Changing a nanobody against a DNA-formamidopyrimidine glycosylase family protein

The surface this nanobody covers is mostly beta strand, with hydrophobic side chains lying among a few charged ones and a tryptophan in a nearby loop. It belongs to a DNA-formamidopyrimidine glycosylase family protein from Acetobacteraceae. Nothing here is measured: all structures and effects on binding are computed.

The target sequence: MPELPEVETVMRGMRVHLEGHTISHASTHHTGLRWPFPPGLAKALSGRRVGGFARRGKYILITLSGGMVALLHLGMSGRIVLSRPDADEPVAPPARPAHLVIETRAGARCGLVDPRRFGMVDLV

The starting nanobody: QVQLVESGGGLVQAGGSLRLSCAASGFTSDPVVMAWYRQAPGKEREWVAAIIPVLKEAKYADSVKGRFTISRDNAKNTVYLQMNSLKPEDTAVYYCYVISDRKYWGQGTQVTVSA

Numbering is sequential along each chain, rather than by an antibody scheme. Residues belong to the binder unless assigned to the target. Each variant is made from, and compared with, the best design so far, called the reference.

The first variant is K59E+K103M, and its predicted affinity falls sharply. In CDR2, K59 hydrogen-bonds to the backbone of target G67 and touches target V69. In CDR3, K103 lies against target W35 and M120 and forms a salt bridge with target D122. With both positive charges gone, the binder cannot be placed reliably, and the two changes cannot be judged separately.

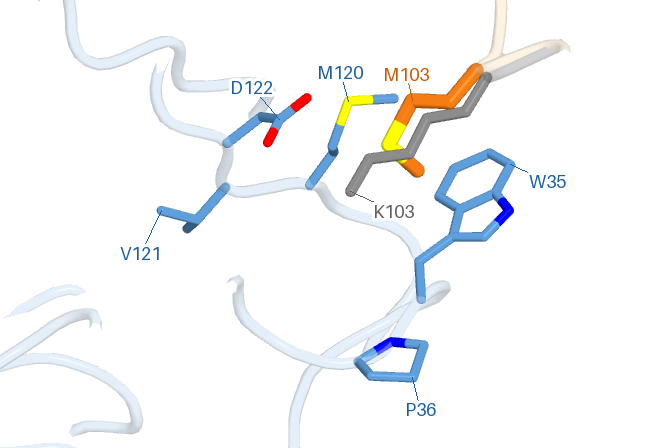
K103M is overlaid on the earlier pose near target W35, M120 and D122, with the old side chain gray, the new one orange and the target blue. Here and below, any dashes link polar atoms that lie close in one sampled model; only those that persist from model to model count as bonds in the text.

The E57Q+Y97N variant's predicted affinity rises above the reference. In CDR2, Q57 grazes target V69, where E57 has no stable partner. In CDR3, N97 gives up the tyrosine's hydrogen bond to target D122. Elsewhere, L55 gains target L61 and V33 loses target L71. These contacts do not readily explain the gain. Both changes are carried forward.

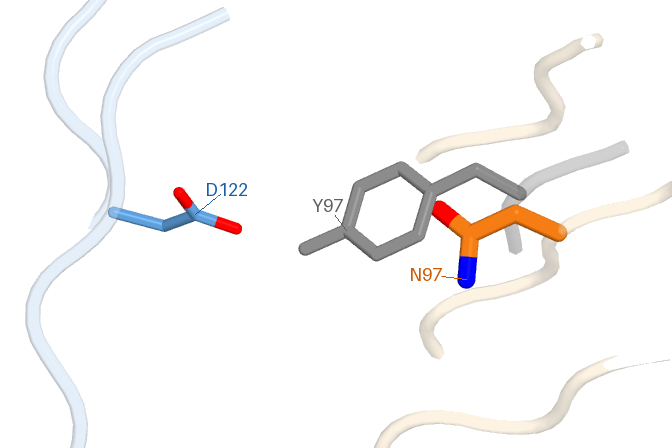
Y97N is shown with target D122.

Against the reference, P31Y+S100L is predicted to make a far poorer binder. P31 in CDR1 only brushes target R56, while S100 in CDR3 bonds through its backbone to target Y59. The variant has no dependable pose. Added bulk or an altered loop shape could be responsible, at either position.

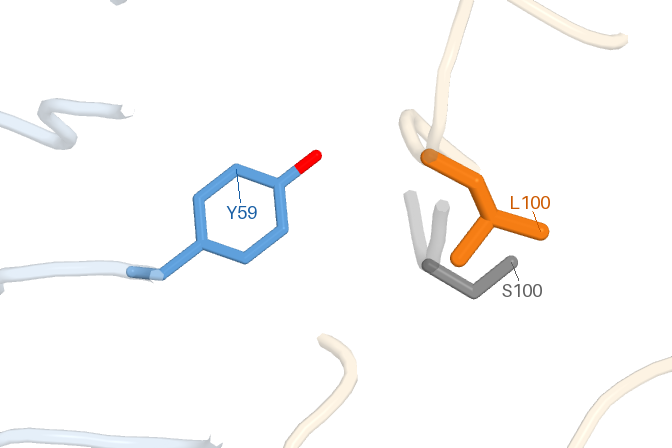
S100L is overlaid on the earlier pose beside target Y59.

With K103L, the modelled complex seems much more loosely bound, and its arrangement is uncertain. Leucine offers hydrophobic surface, as the lysine's carbon chain does against target W35 and M120, but cannot pair with target D122. This single change suggests that packing alone is insufficient here.

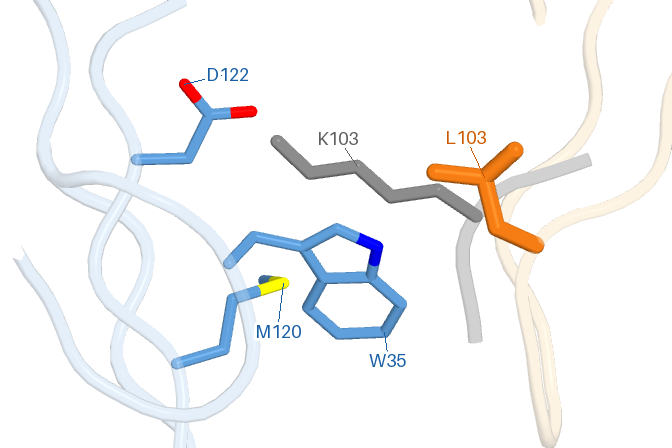
K103L is shown with target W35, M120 and D122.

If K56R is introduced in CDR2, binding is expected to stay about the same. Neither side chain holds a lasting contact with the target, and the charge is conserved. The reference keeps K56.

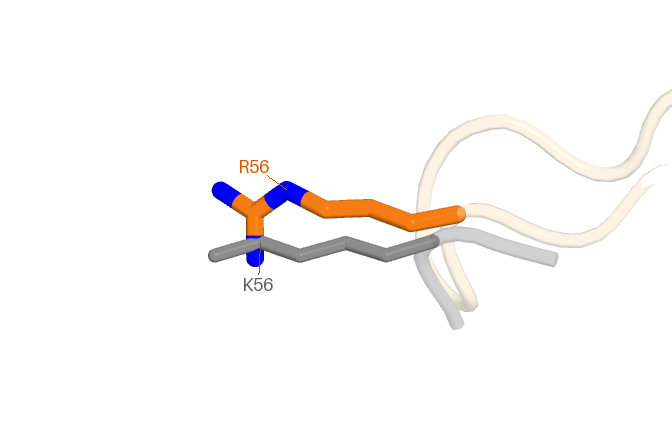
K56R is shown with no target residue near enough to draw.

K103E appears to impair predicted binding severely, leaving no trustworthy pose. An acid replaces the amine that pairs with target D122, so an attraction probably becomes a repulsion.

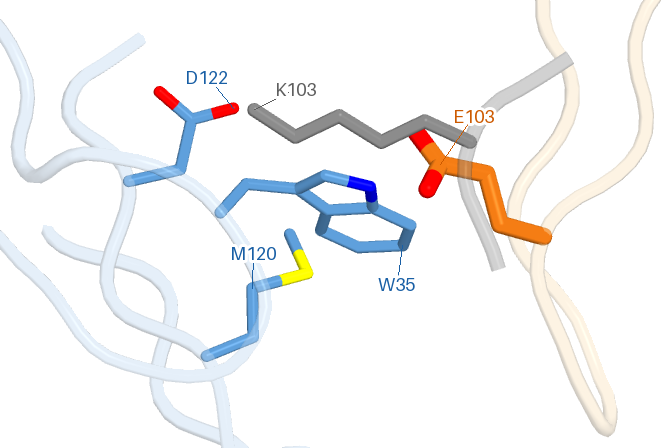
K103E is drawn beside target W35, M120 and D122.

Next comes I52M in CDR2, and predicted affinity worsens. Both side chains rest on target V69 and V124. Meanwhile K59 gains a hydrogen bond to the backbone of target V124, and V54 loses target A54. The contacts give no clear cause, though flexible methionine may cost more to hold still than branched isoleucine.

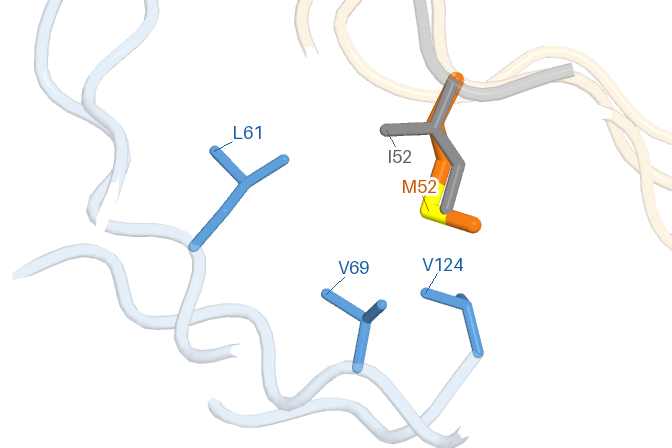
I52M is shown with target L61, V69 and V124.

The I52W+L55F variant's computed affinity sinks far below the reference, with no reliable placement. In the reference, these two CDR2 residues together cover target L61, T63, V69 and V124. Both replacements remain hydrophobic, so size or shape is the likelier problem: one or both rings may not fit against the strands.

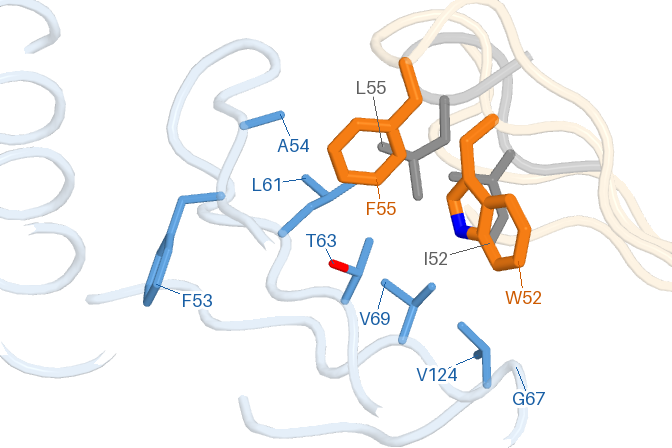
I52W+L55F is drawn among target residues including L61, T63, V69 and V124.

Against the reference, R102K in CDR3 is predicted to leave binding essentially unchanged. Either residue leans on target W35 and puts a positive charge near target R34, so any repulsion presumably persists. K102 adds packing with target R34, as does K103 with target D122, while V54 loses target A54. R102 stays.

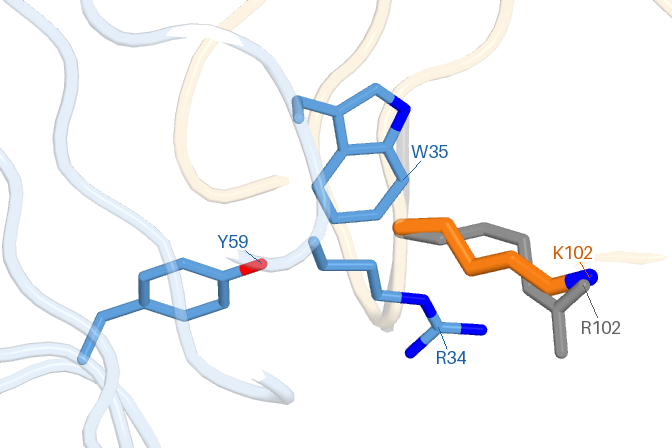
R102K is shown with target R34, W35 and Y59.

With L55N+K59H, the predicted complex seems far looser and has no well-defined pose. Asparagine brings a polar amide to the largely hydrophobic patch of target L61, T63 and V69. Histidine may not reproduce the lysine's bond to the backbone of target G67 or its packing with target V124. Either CDR2 change could account for the loss.

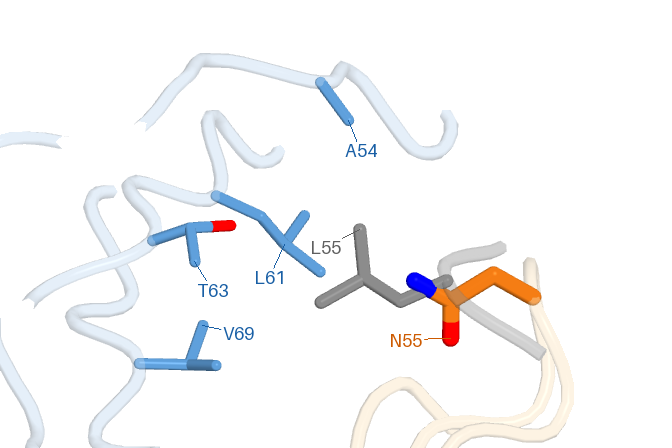
L55N is shown with target A54, L61, T63 and V69.

If V33L is introduced in CDR1, the predicted verdict is improved binding. Like valine, leucine touches target V124, but framework W47 now meets that residue too. K59 also reaches target V69, while V54 loses target A54. The extra carbon plausibly helps the binder close around target V124, and L33 joins the reference.

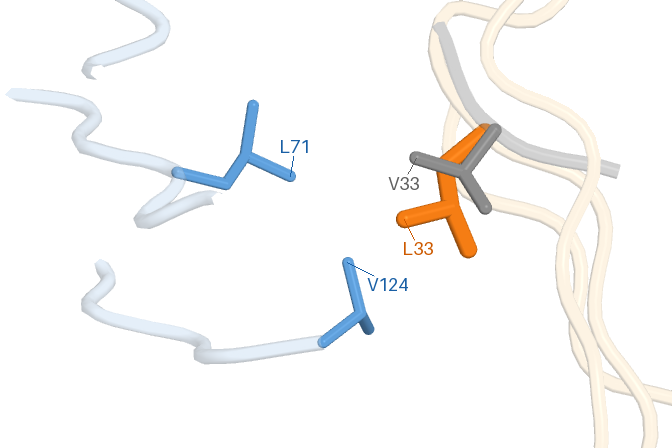
V33L is shown with target L71 and V124.

Q57E appears to have little effect on modelled binding. Restoring the starting glutamate removes only a glancing contact with target V69. This points to Y97N as the likelier source of the earlier paired gain, although the background now includes L33. The reference retains Q57.

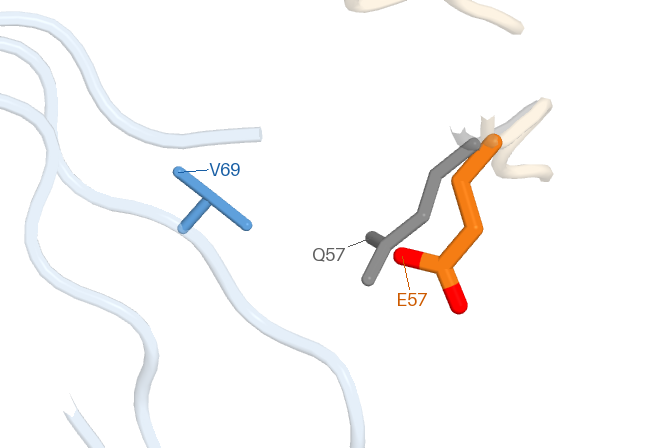
Q57E is drawn beside target V69.

For K103Y, predicted affinity drops. Tyrosine lies against target W35 and M120 and replaces the salt bridge to target D122 with a hydrogen bond. D30 gains packing with target R56, but W47 loses target V124 and I99 loses target M120. Keeping a polar link may explain why tyrosine costs less than leucine or glutamate does.

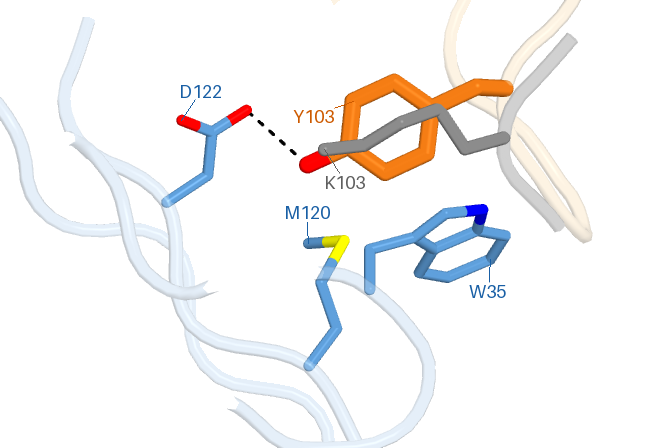
K103Y is shown with target W35, M120 and D122.

The V32F+L33V variant's expected affinity falls far below the reference, and its pose is unresolved. V32 in CDR1 nestles among target R56, Y59 and L71, where phenylalanine may be too large. L33V also undoes an earlier gain, so the ring's own cost is unknown.

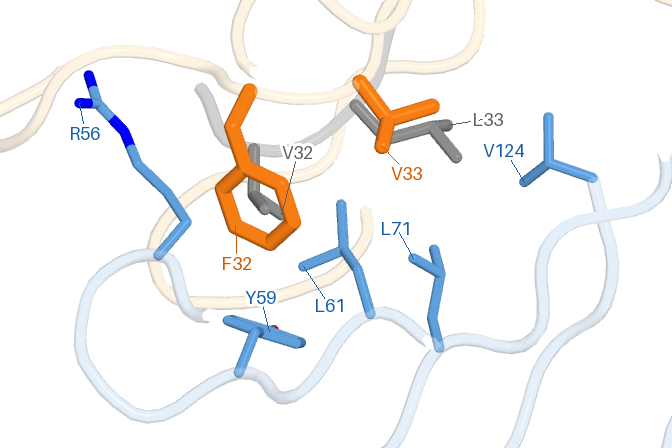
V32F+L33V is shown with target R56, Y59, L61, L71 and V124.

Against the reference, I52V+K103R is predicted to give a poorer binder. The shorter V52 loses target V69 and only skims target L61, while K59 picks up target M68. R103 preserves both the contact with target W35 and the salt bridge to target D122. Lost packing at position 52 is a plausible cause, but arginine's different shape may also matter.

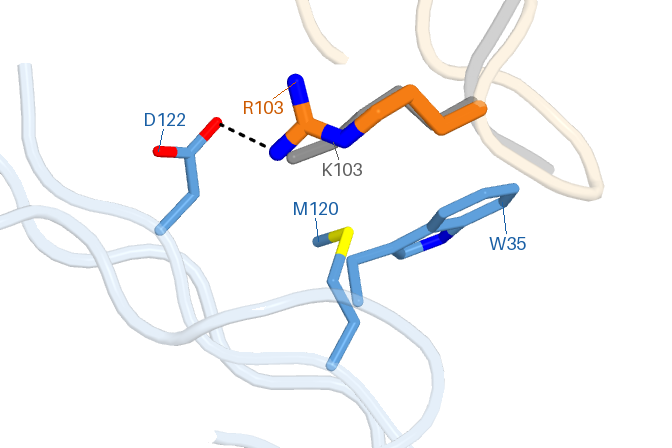
K103R is drawn with target W35, M120 and D122.

With D101Y+K103S, the computed complex seems much more weakly held, with no convincing pose. D101 in CDR3 has only marginal contact with target Y59. Serine is uncharged and probably too short to reach target W35 and D122 as K103 does. That fits the other results at 103, though the new tyrosine may contribute.

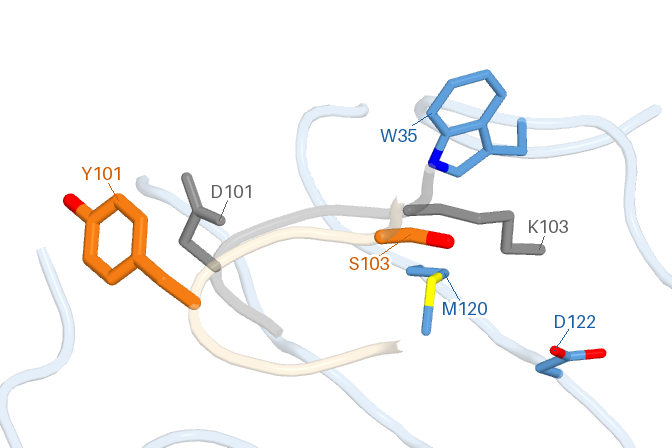
D101Y+K103S is shown with target W35, M120 and D122.

If K59N is introduced, binding is predicted to improve. Asparagine gives up target V69 but keeps the packing with target V124 and the bond to the backbone of target G67, and adds a bond to the backbone of target V124. Q57 now also bonds to the backbone of target G67, while R102 leaves target W35. A short amide can both donate and accept hydrogen bonds, which may suit this exposed backbone. N59 is carried forward.

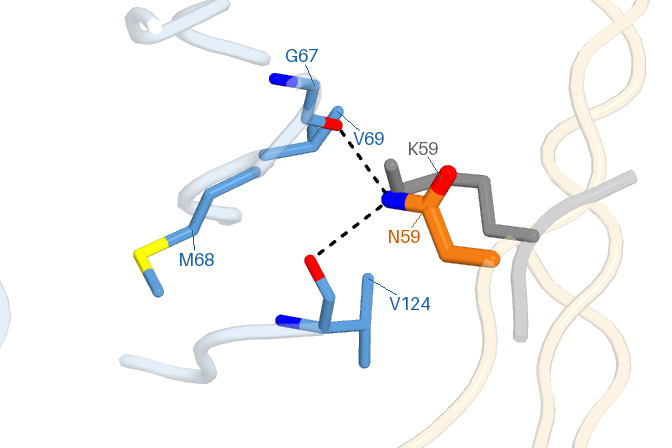
K59N is shown with target G67, M68, V69 and V124.

D30E+S100A appears to leave predicted binding about level. In CDR1, E30 loses the aspartate's salt bridge to target R56. A100 keeps the hydrogen bond to target Y59, which uses the binder's backbone and needs no serine hydroxyl. The salt bridge seems dispensable, unless the two changes offset each other. Neither is kept.

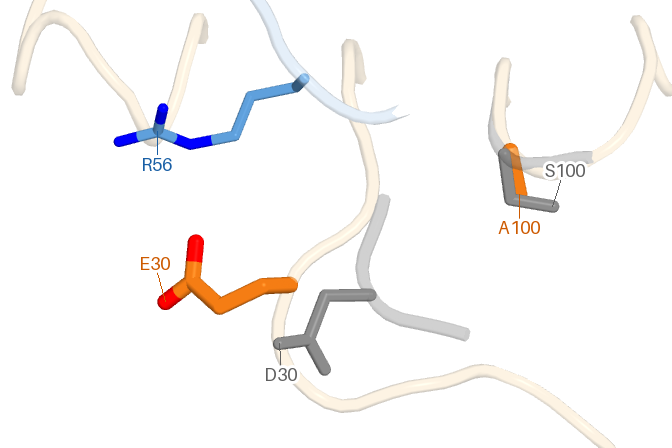
D30E+S100A is shown with target R56.

For I52L, predicted affinity holds steady. Leucine, the same size as isoleucine, still covers target V69 and V124. V32 gains target L61 as V54 loses it, and K103 gains target M120. The reference keeps I52.

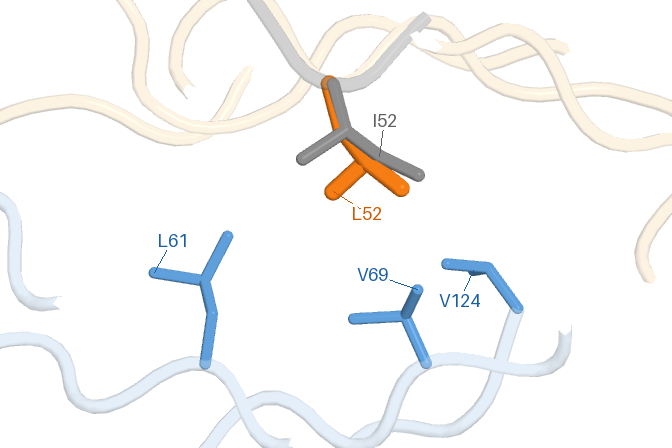
I52L is drawn with target L61, V69 and V124.

The best design overall carries V33L+E57Q+K59N+Y97N. It is predicted to bind far better than the start, with moderate confidence in the modelled interface.

Its sequence: QVQLVESGGGLVQAGGSLRLSCAASGFTSDPVLMAWYRQAPGKEREWVAAIIPVLKQANYADSVKGRFTISRDNAKNTVYLQMNSLKPEDTAVYYCNVISDRKYWGQGTQVTVSA

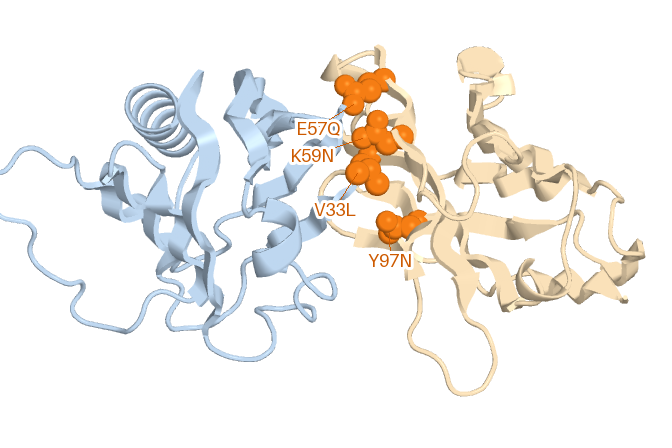
The final complex shows the target in pale blue and the binder in pale orange, with side chains that differ from the start as orange spheres.

For this target, the predictions favor a layer of aliphatic side chains over the strands. L33, W47, A50 and I52 surround target V124, while V54 and L55 cover target L61, and L55 extends to target T63 and V69. V32 and I99 meet target Y59 and L71. Leucine is preferred to valine at 33, and isoleucine or leucine to methionine at 52. Aromatic rings at 32, 52 and 55, a polar residue at 55 and extra bulk at 31 and 100 all look risky, although each is seen only within a pair of changes.

Around that layer, the predictions favor specific polar partners: asparagine at 59 for the backbone of target G67 and V124, and lysine at 103 to lie along target W35 and pair with target D122. They probably also favor asparagine over tyrosine at 97, despite its lack of a steady contact. Conservative changes at 56, 57 and 102 make little predicted difference. The clearest thing to avoid is removing the positive charge at 103, since every variant that does so is predicted to bind more weakly.